Client: The target is a bifunctional nuclease family protein from a Deltaproteobacteria bacterium: MMKRLELVRVRLCQRCGRGRAELRCEDGRALTVPLDPARARELSDARPVDDVRPFADLALAELGAAGLVASEVVLDVAHGHLRALVSLVRGGEPEVVACTAQEGVGLAVRGALRLYATDEALAHAAPRPDEHEGPSGPGGSETLH

The starting minibinder is: PVTVDLDLDENGKVTIRSNDPEILKLAKERFREYRKYSNSGEAVFFLTIFLVFHLGIKVTAIFHQ

Backbone model:
Amino acid sequence: MMKRLELVRVRLCQRCGRGRAELRCEDGRALTVPLDPARARELSDARPVDDVRPFADLALAELGAAGLVASEVVLDVAHGHLRALVSLVRGGEPEVVACTAQEGVGLAVRGALRLYATDEALAHAAPRPDEHEGPSGPGGSETLH
Amino acid sequence: PVTVDLDLDENGKVTIRSNDPEILKLAKERFREYRKYSNSGEAVFFLTIFLVFHLGIKVTAIFHQ
């Protein structure tokens, strides 16, 4: 079952340059997707510099030139890692292409596409309470022995 | 049928495999061109679009991020 997501905010650590997209499911659950600095900058409200086109804008334009229309993005888990599935339509025939989660989020946000997550993705990419000092299993993970 | 497997590791390294040596060569050349203007994840996306929609090839991609 897939649940609708909305982007709440993009954060970028000014010291290390690591970013994240903070997403919220329609049922209140939160989901975090790590972002490279360039992607975090593109998705924030920051003003563009030097007219550089965001990756997602270029990608959507090139898809359109090839007759492909992106319709939605689904975040899921494959092989233990978060990824994105992008639905593309050409001539009424739908196709699904896998990409990284951060590329998928970028396409959805910049292209105003509907963004969904599976329950597995919501469980996998839930914000870690590392700022909450709750008990952890040995080795820094609850599931690791 | 011709297939291509793409694997993007946690360090951004991409491994390309195919059961067709000419497609493997073409995929590697196209990937290098995309990498001139994009990061590894972006280049994998563009390569996947090219292989699937211009060549009709089945692509399987695995991401370790």

Where do they meet?

Consultant: On a largely hydrophobic target surface formed by helix residues, including Phe55, Ala59, Leu63 and Leu107, and strand residues, including Leu88, Val97 and Cys99. The charged Arg39, Glu95 and Glu103 also line the site. Structures and effects alike are computed, not measured. Each round alters the template, meaning the best binder so far.

Client: What is the expected effect of Leu8Met with Phe45Met? In the binder's first strand, Leu8 grazes target Thr100; in its second helix, Phe45 rests against target Phe55, Ala59, Leu63, Cys99 and Leu107.

Consultant: They are expected to diminish binding sharply, and no reliable complex emerges. Flexible methionine may fill that hydrophobic patch less well than a ring, though either substitution could contribute.

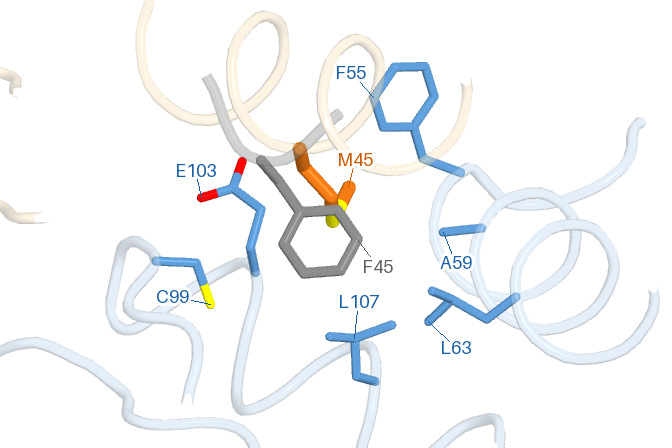
Phe45Met near target Phe55, Leu63 and Leu107, with the old side chain gray, the new one orange and target residues blue. Throughout, dashed lines are the polar contacts of just the one model drawn; a bond that most other predictions lack is treated as absent in the text.

Client: Would Glu42Lys with Phe53Tyr make the complex more or less stable? On that same helix, Glu42 forms a salt bridge with target Arg39 and touches Phe55 and Glu103. Phe53 nestles among target Leu68, Leu88, Arg90, Glu95 and Val97.

Consultant: Much less stable, by prediction, with no trustworthy arrangement. Lysine would repel Arg39, and tyrosine's hydroxyl may suit the pocket poorly.

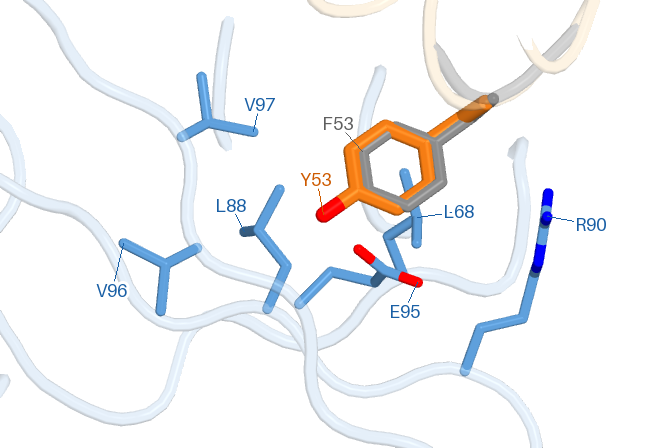
Phe53Tyr overlaid on the template's pose, near target Leu68, Leu88 and Arg90.

Client: Do Thr48Phe and Phe53Glu make a weaker binder? Both sit on the second helix and touch target Val97.

Consultant: Yes, far weaker in the prediction, which finds no convincing placement. Glutamate would put a negative charge among leucines and near Glu95, while a ring at 48 might crowd the target strand.

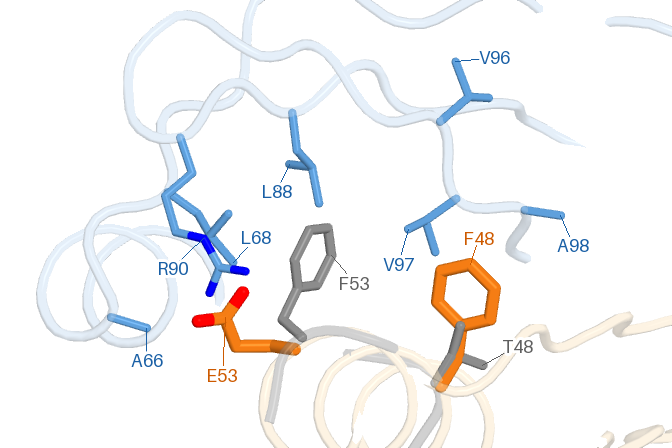
Thr48Phe and Phe53Glu overlaid on the template's pose, near target Leu88 and Val97.

Client: Can Gly41Pro with Gln65Trp out-bind the template? Gly41, early in the second helix, skims target Thr100 and Glu103. The terminal Gln65 makes a backbone hydrogen bond with target His81.

Consultant: No, it is predicted to fall far short. Trp65 keeps that bond and reaches target Asp36, Pro41 still only skims the surface, and binder Glu42 loses contact with Glu103. These shifts explain little, though proline may strain the backbone.

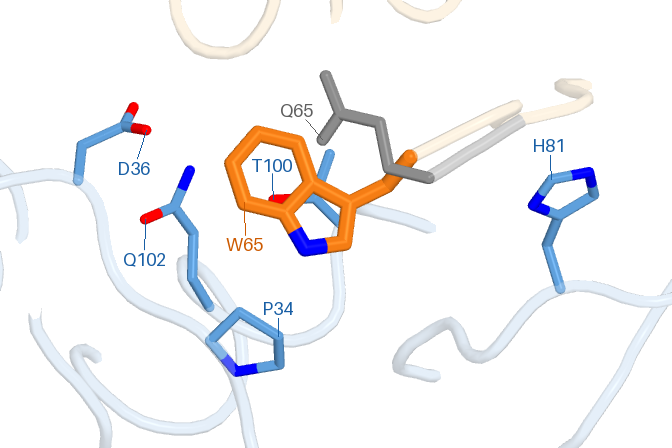
Gln65Trp near target Asp36 and His81.

Client: What should Glu42Tyr with His64Arg do? Binder Glu42 pairs with target Arg39 but lies near the like-charged Glu103. His64, in the binder's tail, leans on target His81.

Consultant: They are expected to enhance binding, and both enter the template. Tyr42 gives up the salt bridge but covers target Phe55, Ala56, Ala59, Glu103 and Leu107, and hydrogen-bonds to Glu103's backbone. Arg64 still touches His81. Binder Asn39 now meets Phe55 and hydrogen-bonds to Glu103, while Phe45 and Phe46 leave Phe55. Broader packing and relief of charge repulsion plausibly help, though tyrosine's share is not isolated.

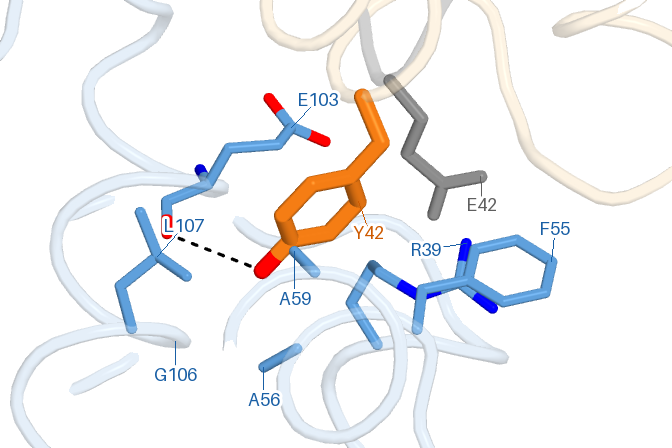
Glu42Tyr among target Phe55, Ala56, Glu103 and Leu107.

Client: Is the complex more or less stable with Phe46Leu and Phe53His? On the binder's second helix, Phe46 touches target Ala59 and Glu62, and Phe53 fills the pocket by Leu88.

Consultant: Far less stable, as modelled. Leu46 retains only Glu62. His53 keeps Leu68 and Glu95 but loses Leu88, Arg90 and Val97, including a backbone hydrogen bond to Arg90. Both smaller side chains seem to leave hydrophobic surface uncovered.

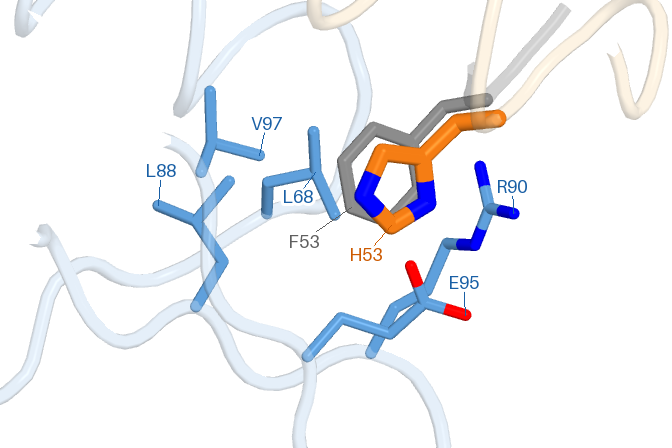
Phe53His near target Leu68, Leu88 and Glu95.

Client: Do Leu24Glu and Val52Lys weaken binding? Leu24, in the binder's first helix, has no consistent target contact; Val52, in the second, just brushes target Glu95.

Consultant: Not weaker; predicted binding is stronger, and both carry forward. Lys52 lies against Glu95 and Val97 and forms a salt bridge with Glu95. That charge pairing is the likely reason, although Glu24, still without steady contact, could act indirectly.

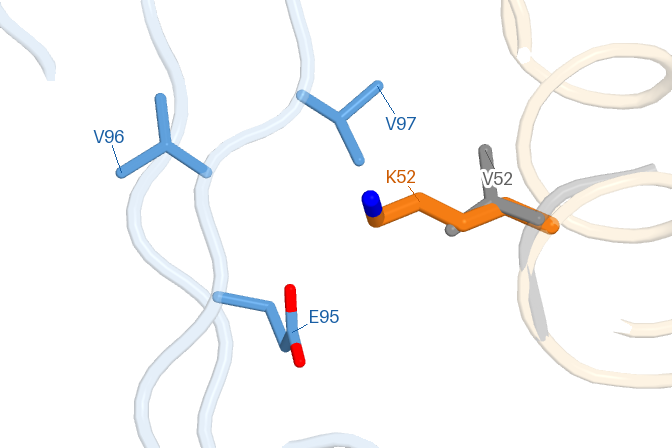
Val52Lys beside target Glu95 and Val97.

Client: Can Tyr37Ile with Ser38Phe beat the template? Tyr37, in the binder's first helix, grazes target Phe55 and Leu58. Ser38, in the following loop, touches Phe55.

Consultant: Yes, by prediction it can, and it becomes the template. Ile37 only brushes Phe55, but Phe38 spreads over Phe55, Leu58 and Ala59, probably burying more hydrophobic surface. Binder Phe46 gains target Leu63, Ile49 shifts from Leu63 to Leu88, and Lys52 trades Val97 for a hydrogen bond to Val96's backbone. Phe53 loses its hydrogen bond to Arg90.

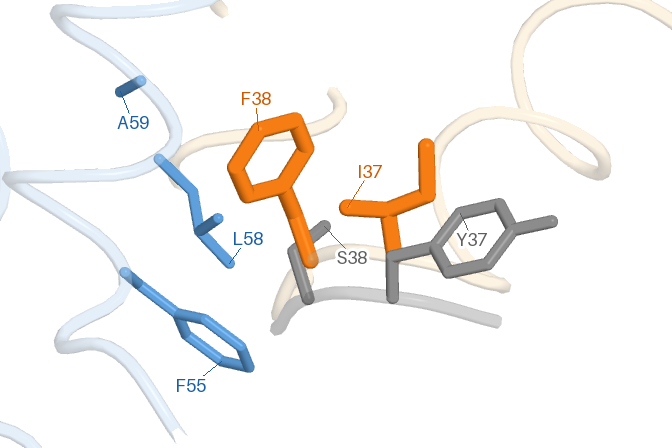
Tyr37Ile and Ser38Phe by target Phe55, Leu58 and Ala59.

Client: What is expected of Phe45Leu with Phe53Ser? Binder Phe45 now contacts target Leu63, Val86, Val97, Cys99 and Leu107; Phe53 contacts Leu68, Leu88, Arg90 and Glu95.

Consultant: Greatly diminished binding is expected, with no dependable complex. Shrinking both rings probably leaves two hollows underfilled.

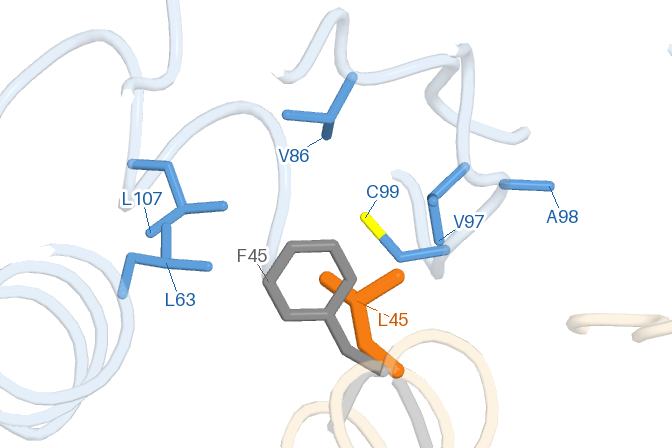
Phe45Leu overlaid on the template's pose, near target Leu63, Val86 and Cys99.

Client: Would Lys52Asp with Phe53Leu raise or lower stability? Binder Lys52 bonds to target Glu95 and Val96, next to Phe53 in its pocket.

Consultant: Predicted stability drops steeply, and the binder finds no clear position. Aspartate would repel Glu95, and leucine, though hydrophobic, lacks the ring's broad face.

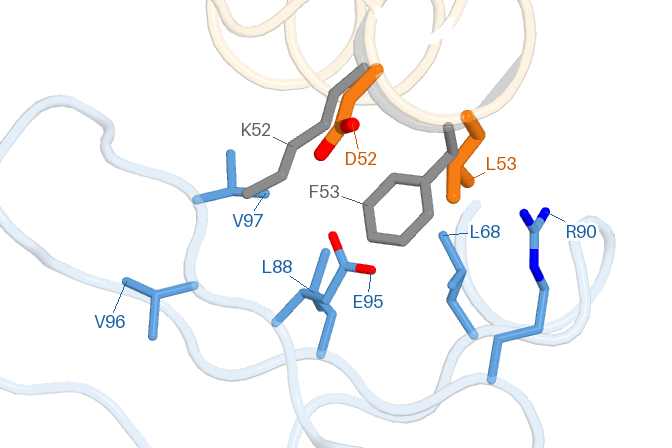
Lys52Asp and Phe53Leu overlaid on the template's pose, near target Leu88 and Glu95.

Client: Is the binder weaker with Tyr42Ile and Phe45Tyr? Its Tyr42 bonds to target Glu103's backbone, and Phe45 sits against Val86 and Cys99.

Consultant: Yes, much weaker as computed, without a credible complex. Isoleucine cannot make that side-chain bond, and Tyr45 would likely bury a hydroxyl in nonpolar surroundings.

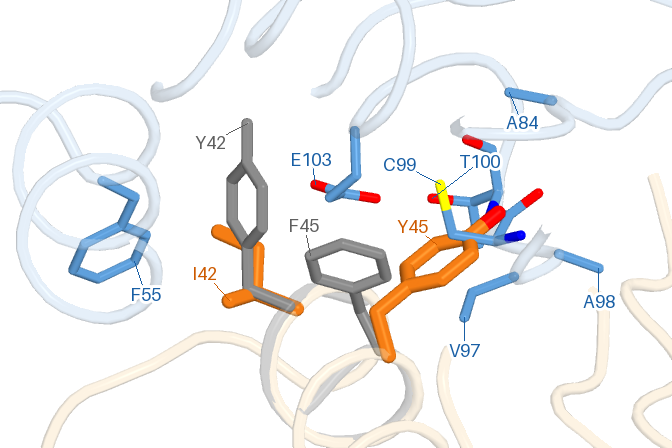
Tyr42Ile and Phe45Tyr overlaid on the template's pose, near target Phe55, Cys99 and Glu103.

Client: Can Asn39Ile with Tyr42Lys outdo the template? The binder's loop residue Asn39 and helical Tyr42 each touch target Phe55 and hydrogen-bond to Glu103.

Consultant: No, it falls well short in the prediction, and its placement is uncertain. Both hydrogen bonds are at risk, and lysine's possible attraction to Glu103 apparently cannot compensate.

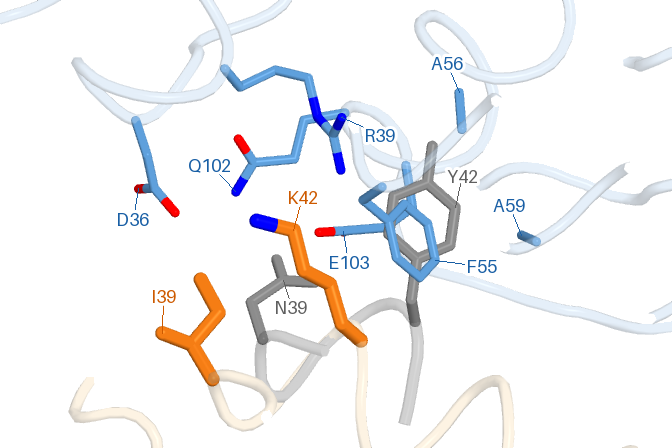
Asn39Ile and Tyr42Lys near target Arg39, Phe55 and Glu103.

Client: How should Gly41Asp with Phe53Gly affect binding? Binder Gly41 lies just beside target Thr100 and Glu103, while Phe53 covers Leu68 and Leu88.

Consultant: They are expected to diminish it severely, leaving no reliable arrangement. Glycine would empty the pocket and may loosen the helix; aspartate could repel Glu103.

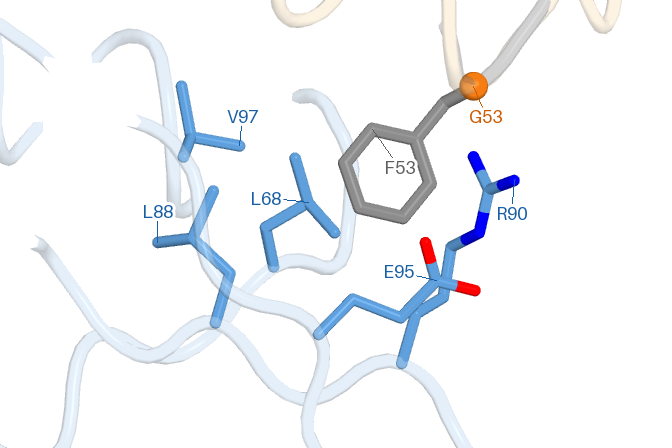
Phe53Gly overlaid on the template's pose, near target Leu68, Leu88 and Arg90.

Client: More stable or less with Tyr42Phe and Lys52Leu? Binder Tyr42 packs around target Phe55 and bonds to Glu103; Lys52 pairs with Glu95.

Consultant: Much less stable by prediction, with no convincing complex. Phenylalanine keeps the ring without the hydroxyl, and leucine has no charge. Hydrophobic bulk seemingly cannot replace both polar links, though their separate worth is unknown.

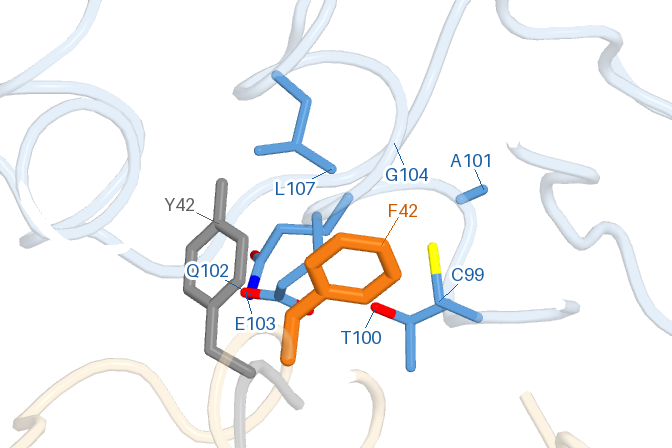
Tyr42Phe overlaid on the template's pose, near target Glu103 and Leu107.

Client: Do Phe38Met and Phe63Ile make it weaker? Binder Phe38 covers target Phe55, Leu58 and Ala59. Phe63, on the binder's third strand, lies along target Ala98, Cys99 and Thr100.

Consultant: Yes, predicted to be far weaker. Met38 keeps only Phe55, while Ile63 retains all three neighbors and adds Arg83. Elsewhere contacts reshuffle: binder Phe53 and Arg64 gain backbone hydrogen bonds, and Lys52 loses its bond to Val96. Reduced coverage at 38 is a plausible cause, but the ring at 63 may matter too.

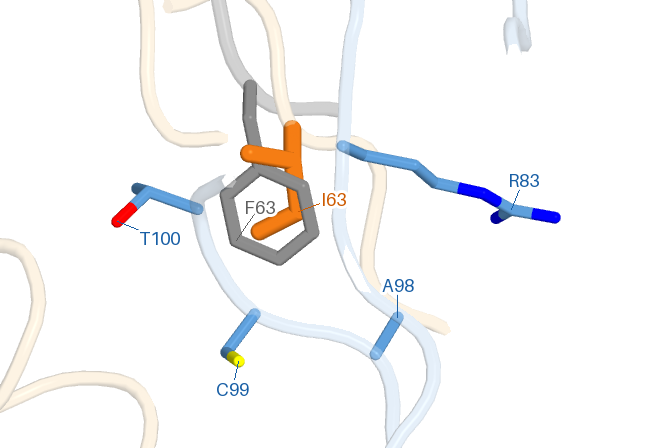
Phe63Ile near target Arg83, Ala98, Cys99 and Thr100.

Client: Can Phe38Tyr with Asn39Leu out-bind the template? Both binder loop residues touch target Phe55, and Asn39 also bonds to Glu103.

Consultant: No, it is predicted to fall short. Tyr38 keeps Leu58 and Ala59 and hydrogen-bonds to Glu62, but leaves Phe55. Leu39 merely grazes target Arg39. The new bond probably fails to repay the lost Phe55 packing and Glu103 bond.

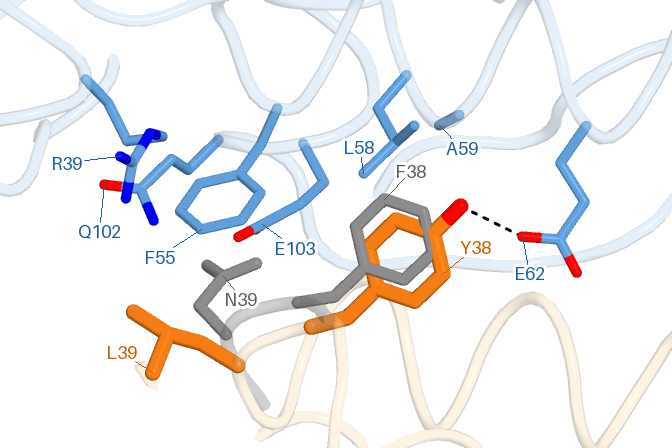
Phe38Tyr and Asn39Leu near target Phe55, Glu62 and Glu103.

Client: Which design is best overall?

Consultant: The one carrying Leu24Glu, Tyr37Ile, Ser38Phe, Glu42Tyr, Val52Lys and His64Arg. It is predicted to bind far better than the start, with a confidently modelled interface: PVTVDLDLDENGKVTIRSNDPEIEKLAKERFREYRKIFNSGYAVFFLTIFLKFHLGIKVTAIFRQ

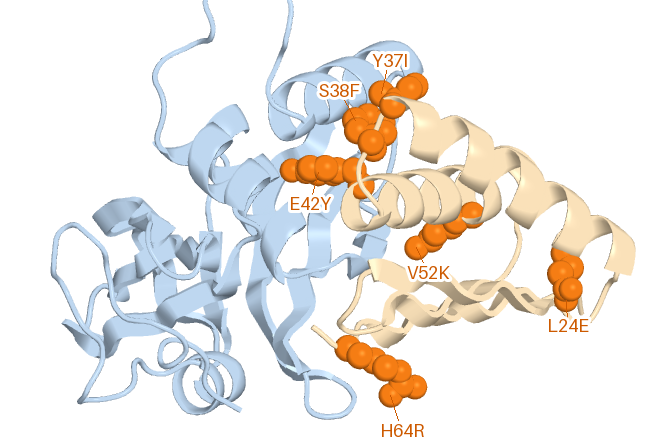
The final complex, with the target pale blue, the binder pale orange and substituted side chains as orange spheres.

Client: What does this target want from a binder?

Consultant: The predictions favor an aromatic face anchored by polar bonds. That means phenylalanine at binder position 38 over target Phe55 and Leu58, at 45 and 46 around Leu63, and at 53 by Leu68 and Leu88. Thr48, Ile49 and Phe63 cover the target strand around Val97 and Cys99, while Ile62 and Arg64 meet His79 and His81. They also favor hydrogen-bonding Asn39 and Tyr42 toward target Glu103, and positively charged Lys52 opposite Glu95.

They disfavor shrinking the rings or making the phenylalanines more polar, removing those polar bonds, and placing acids near Glu95 or Glu103. Since every substitution comes paired with another, each single-position preference remains an inference.